User: The target is a Knr4/Smi1-like domain-containing protein from Acetivibrio.

Target sequence: MDYKEQILKLIQDYGEEDDFTGVSNSANILKVEEMLGLKLPKSYKWFIENYGHGGINGVEVYGISKADIPSCVRHTNNYRQYGLPVELVVIENCDEWLYCIDTGKMVDDECPIVRWDKNSKSTFLSFNNFYEYLYNRFNDNID

Starting minibinder, the baseline: SPSSSSSSPAALARALASGLTRKQFYEKARIAKKAERFLEENPNGKDYEGLKKQYEIAKKAGLKDYEEIFAKKLQ

Model: All structures and binding outcomes here are computed predictions, not measurements.

User: The first mutant has histidine in place of the binder's Ser4 and lysine in place of Arg30. Ser4, in a loop, grazes target Asp95. Arg30, on helix 2, salt-bridges target Glu16 and Asp19 and hydrogen-bonds to Asn57. Which way, if any, does binding move?

Model: Predicted binding stays about level, so the baseline stands. His4 finds no steady partner. Lys30 keeps the bridge to target Glu16 and rests on Gly58, so retaining the charge may be enough to match arginine.

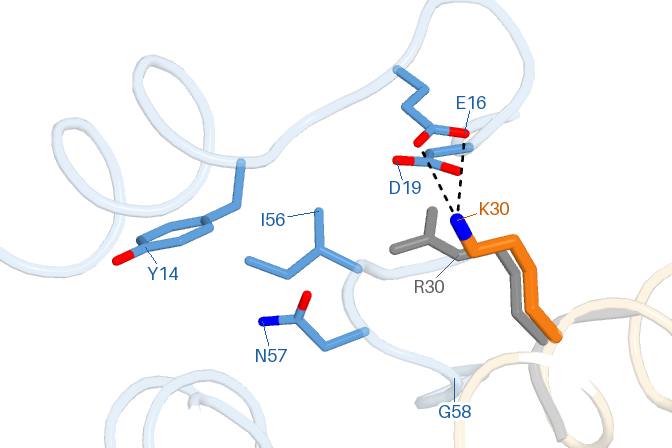
Lysine in place of Arg30 near target Glu16, Asp19, Asn57 and Gly58, with the old side chain gray, the new one orange and target residues blue. Here and below, any dashes link polar atoms that lie close in one sampled model; the text follows the consensus of the predictions, so the two can differ.

User: Would you expect alanine in place of Glu40, a helix 2 residue hydrogen-bonded to target His75, to help?

Model: No, it should hinder engagement. Ala40 only brushes target Ala67 and Arg74, and binder Lys33 and Arg37 each lose a contact. Despite gains in the binder's N-terminal loop, the missing hydrogen bond probably matters.

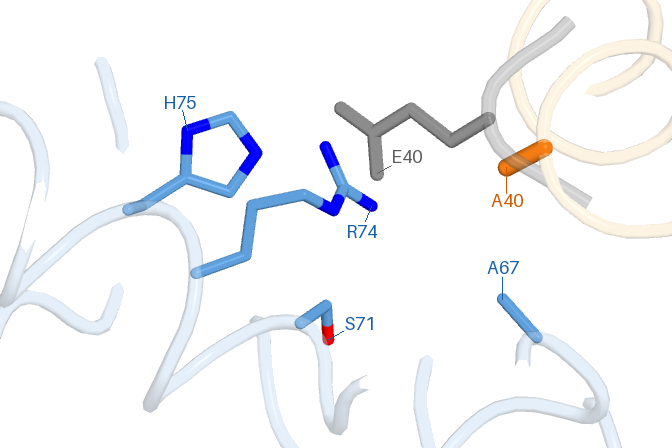
Alanine in place of Glu40, with target Ala67, Arg74 and His75.

User: Characterise alanine in place of Ser5, a loop residue with no steady target contact.

Model: Neutral: predicted binding is essentially unaltered, and Ser5 stays. Alanine finds no partner either, and new contacts elsewhere, including binder Arg14 with target Glu96, bring no evident benefit.

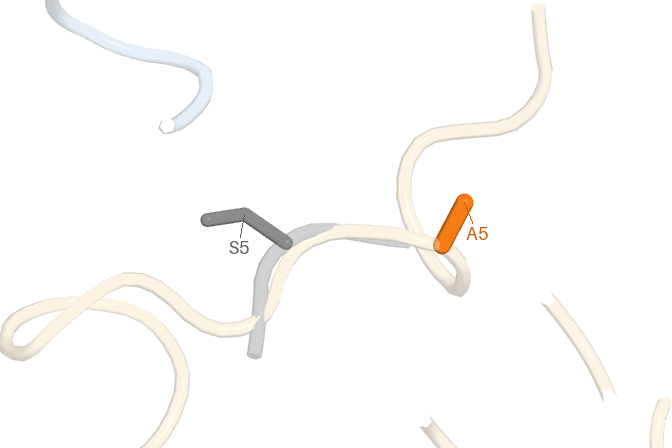
Alanine in place of Ser5, the old binder laid onto the new pose, with no target residue near enough to draw.

User: Give me a call on leucine in place of Ala29 with proline in place of Glu40. On helix 2, Ala29 skims target Gly58 and Glu40 bonds to His75.

Model: Cut; predicted binding worsens sharply, and no reliable pose emerges. Proline lacks a backbone NH and may disrupt the helix, but leucine's share of the loss is unknown.

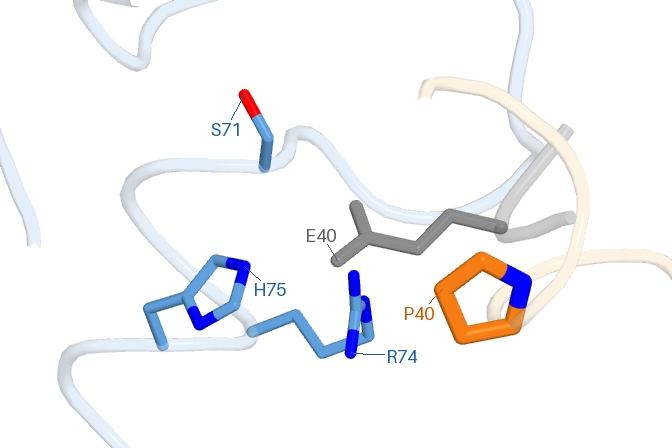
Proline in place of Glu40, with target Ser71, Arg74 and His75.

User: I'm considering tyrosine in place of Lys33 with arginine in place of Lys34, both on helix 2. Lys33 lies against target Glu60 and bonds to Asn93's backbone; Lys34 bonds to target Glu17's backbone and salt-bridges Asp19. Better or worse?

Model: Worse; predicted binding drops, and the pose is uncertain. An uncharged ring may suit this acidic patch poorly, though either change could be responsible.

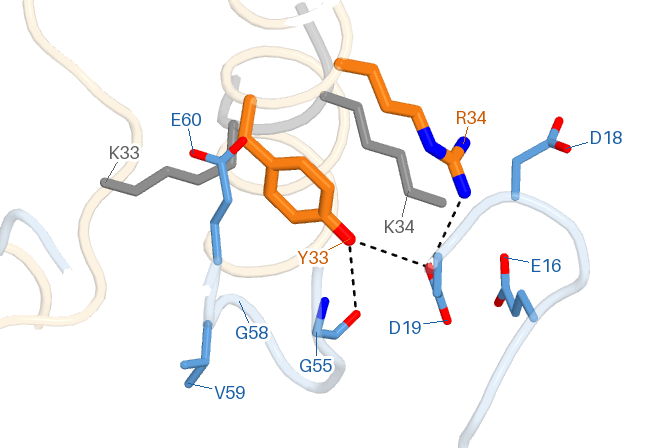
Tyrosine in place of Lys33 and arginine in place of Lys34, with target Asp18, Asp19 and Glu60.

User: Where does binding go with glutamate in place of Arg22 and asparagine in place of Glu41? At opposite ends of the helix 2 contact face, Arg22 touches target Asp143, while Glu41 lies along target Ser65, Lys66 and Ala67 and bonds to Lys66's backbone.

Model: Steeply downward in the prediction, with no dependable pose. Glu22 might repel target Asp143, and Asn41 may be too short to replace glutamate; the effects cannot be separated.

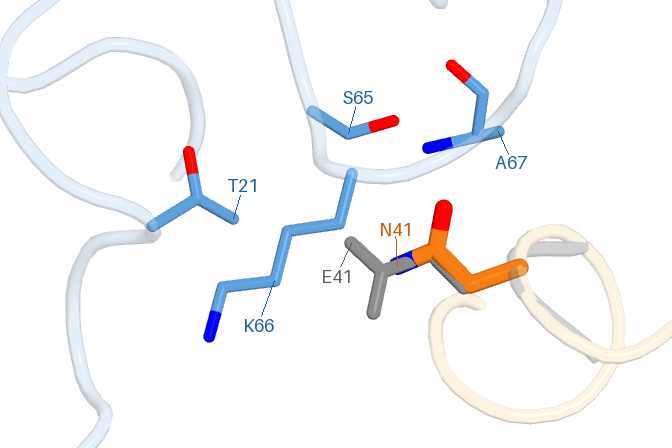
Asparagine in place of Glu41, laid onto the earlier pose, with target Ser65, Lys66 and Ala67.

User: Should glutamate in place of both Ser3 and Tyr26 help? Ser3, in the loop, grazes target Asp95. Tyr26, on helix 2, packs against and hydrogen-bonds to target Asn141.

Model: No, it is expected to hinder binding. Glu3 has no steady contact, and Glu26 still touches target Asn141 but without the hydrogen bond. That loss, or extra negative charge facing an acidic target, could explain it.

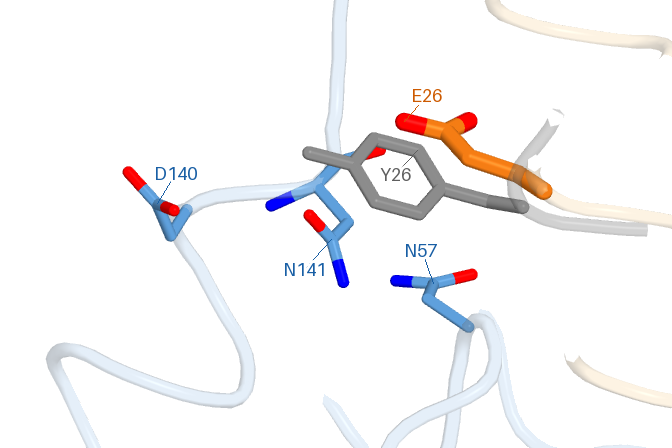
Glutamate in place of Tyr26, with target Asn57, Asp140 and Asn141.

User: Characterise arginine in place of Glu41, which rests along target Ser65 to Ala67.

Model: Strongly unfavourable: predicted binding suffers badly, and no trustworthy pose remains. A longer, positive side chain plausibly sits poorly beside target Lys66 and forfeits glutamate's bond to that backbone.

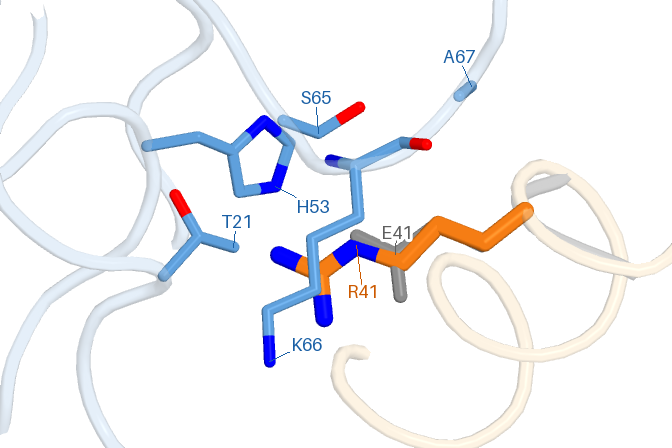
Arginine in place of Glu41, laid onto the earlier pose, with target Ser65, Lys66 and Ala67.

User: Keep, cut or indifferent on asparagine in place of Ser7? That loop serine hydrogen-bonds to target Arg137.

Model: Keep; predicted binding improves, making this the baseline. Asn7 bonds instead to target Glu92 and the backbone of Gly58. Its amide reaches further than serine's hydroxyl and probably anchors the loop better.

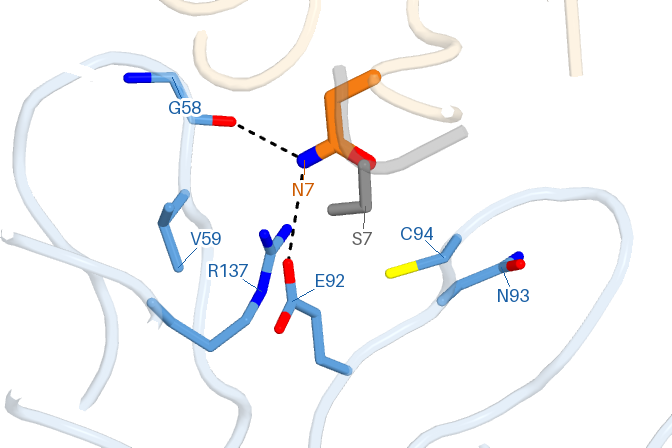
Asparagine in place of Ser7, with target Gly58, Glu92 and Arg137.

User: I might order alanine in place of Ser18 with histidine in place of Arg30. Ser18, on helix 1, has no steady target contact; Arg30 now leans on and salt-bridges target Glu16. Better or worse than the baseline?

Model: Much better in the prediction, and both changes join the baseline. Ala18 stays off the interface. His30 settles against target Ile56 and Gly58, hydrogen-bonding to Asp19 and Gly58's backbone. Binder Arg37 gains a bond to target Asp19's backbone, and binder Glu27 no longer sits near the like-charged target Glu16. A compact polar ring may fit this loop well, though this mutant alone cannot divide the credit.

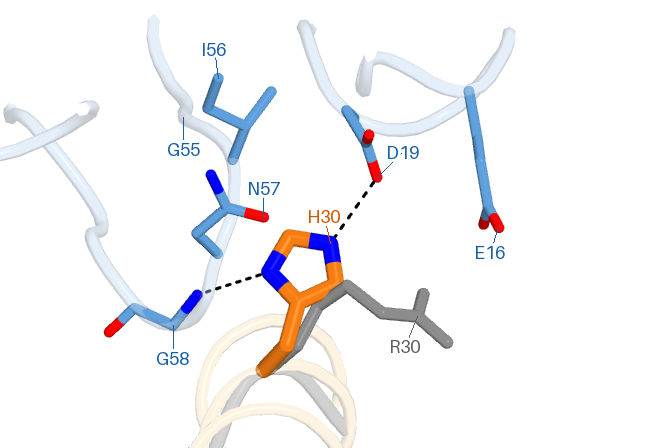
Histidine in place of Arg30, with target Glu16, Asp19, Ile56 and Gly58.

User: Which way does binding move with glutamine in place of both Tyr26 and Lys33? Tyr26 holds target Asn141, and Lys33 contacts target Glu60 and Asn93's backbone.

Model: Far downward, as modelled. Gln26 bonds to target Asn141's backbone, and Gln33 to target Glu60 and the backbones of Gly55, Gly58 and Val59. But the pose shifts: His30 leaves target Ile56, and binder Ser6 and Arg22 lose hydrogen bonds. The new bonds apparently cannot make up for the disturbed fit.

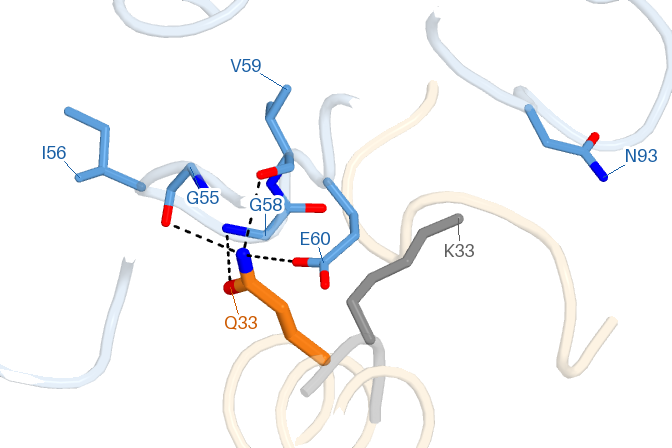
Glutamine in place of Lys33, with target Gly55, Gly58, Val59 and Glu60.

User: Would you expect arginine in place of Lys33, beside target Glu60 and Asn93, to help?

Model: No, it should hinder engagement. Arg33 keeps those contacts and adds a salt bridge to target Glu92, so the contacts do not explain the decline.

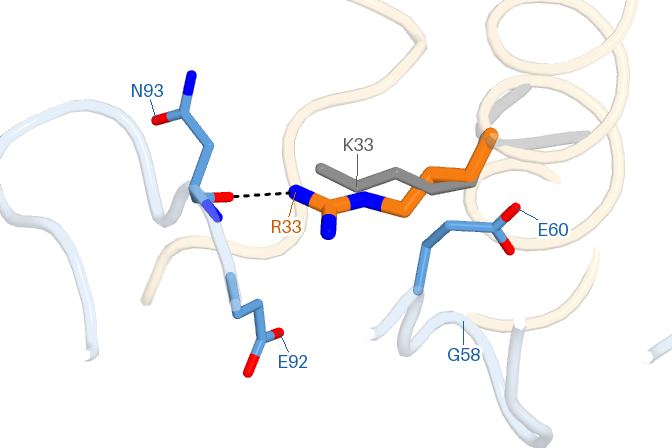
Arginine in place of Lys33, with target Glu60, Glu92 and Asn93.

User: Characterise glutamine in place of His30 with asparagine in place of Lys34. His30 engages target Asp19, Ile56 and Gly58; Lys34 now salt-bridges target Glu16, Asp18 and Asp19.

Model: Very unfavourable: computed binding falls heavily, without a credible pose. Losing the ring, the charge facing that acidic loop, or both could be the cause.

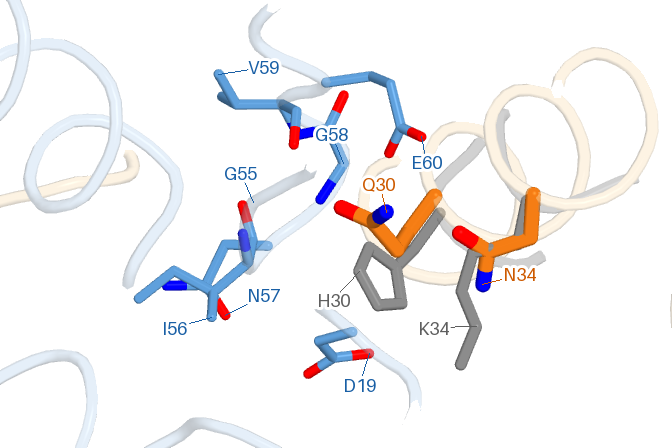
Glutamine in place of His30 and asparagine in place of Lys34, laid onto the earlier pose, with target Asp19, Ile56 and Gly58.

User: What is your call on lysine in place of His30, which sits against target Ile56 and Gly58 and bonds to Asp19?

Model: Cut; predicted binding worsens greatly. Lys30 bridges to target Glu16 and touches Gly58, but loses histidine's hydrogen bonds and its contact with Ile56. Binder Lys34 also lets go of target Asp18. This single change suggests that histidine drove the earlier gain, and that its shape and hydrogen bonding outweigh a full positive charge here.

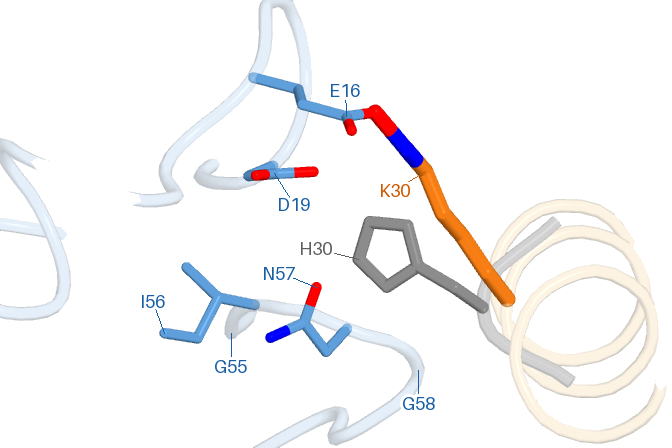
Lysine in place of His30, with target Glu16, Asp19, Ile56 and Gly58.

User: I'm weighing valine in place of Ala29, which only skims target Gly58. Better or worse?

Model: Better; predicted binding improves, and valine enters the baseline. Val29 packs against target Gly58. Glycine has no side chain, so a modestly larger hydrophobic group probably fills the space over its backbone.

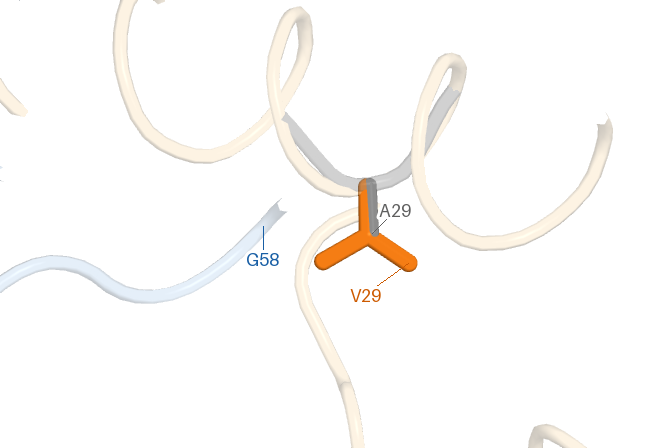
Valine in place of Ala29, with target Gly58.

User: In what direction does alanine in place of Lys23 move binding? That helix 2 lysine brushes target Asp143.

Model: Predicted binding stays put, and so does the baseline. Ala23 has no steady contact, suggesting that the lysine contributes little.

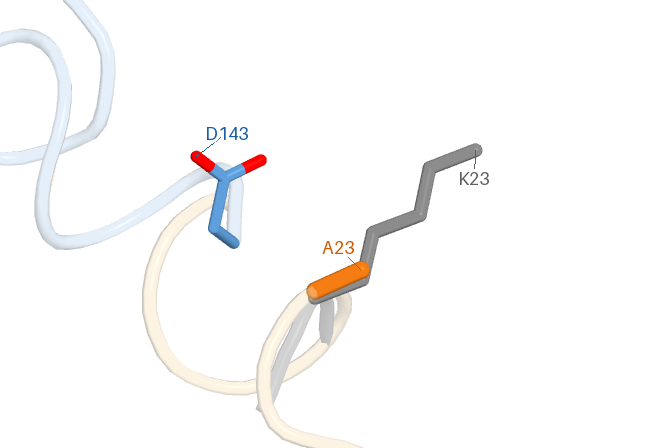
Alanine in place of Lys23, with target Asp143.

User: Should lysine in place of Arg22 with tyrosine in place of Arg37 help? Arg22 now bonds to target Asp140's backbone. Arg37, on helix 2, salt-bridges target Glu60, lies against Thr21 and His53, and bonds to the backbones of Asp18, Asp19 and His53.

Model: No, it should hinder engagement severely. Lys22 keeps its backbone bond and also touches target Asn141 and Asp143. Tyr37 still meets target Thr21 and His53 and reaches Ser65 and Lys66, but arginine's salt bridge and backbone bonds vanish, as does binder Glu40's bond to target His75. Losing that network is the likelier cause, though neither change appears alone.

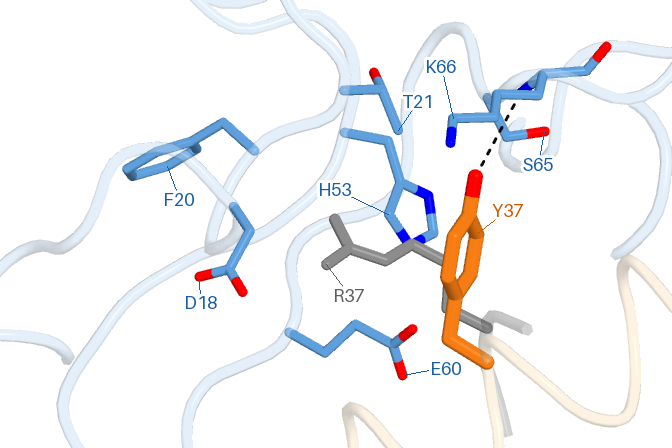
Tyrosine in place of Arg37, with target Asp18, Thr21, His53, Glu60 and Lys66.

User: Which design is best overall, and what does this target want?

Model: The best carries Asn7, Ala18, Val29 and His30. It is predicted to bind far better than the start, with a confidently modelled interface.

Final sequence: SPSSSSNSPAALARALAAGLTRKQFYEKVHIAKKAERFLEENPNGKDYEGLKKQYEIAKKAGLKDYEEIFAKKLQ

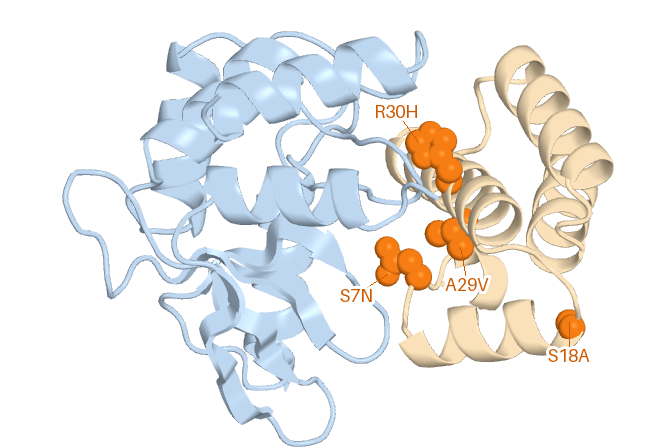
The final complex, with the target pale blue, the binder pale orange and side chains that differ from the start as orange spheres.

The predictions favour an interface carried by helix 2, with a small hydrophobic valine at binder position 29 and a hydrogen-bonding histidine ring at 30, both against target Gly58. They favour positive Lys33, Lys34 and Arg37 facing target Asp18, Asp19 and Glu60, then negative Glu40 and Glu41 by target His75 and Lys66. Tyr26 and Arg22 hold target Asn141 and Asp140, though the evidence for those two and for Lys34 and Arg37 comes only from paired changes. In the binder's loop, an amide at 7 is preferred for reaching target Gly58 and Glu92, while positions 5 and 23 tolerate alanine.

The predictions argue against lysine at 30, arginine at 33 or 41, alanine at 40 and probably proline within helix 2. They favour a close fit that preserves the existing contacts over simply adding salt bridges or hydrogen bonds.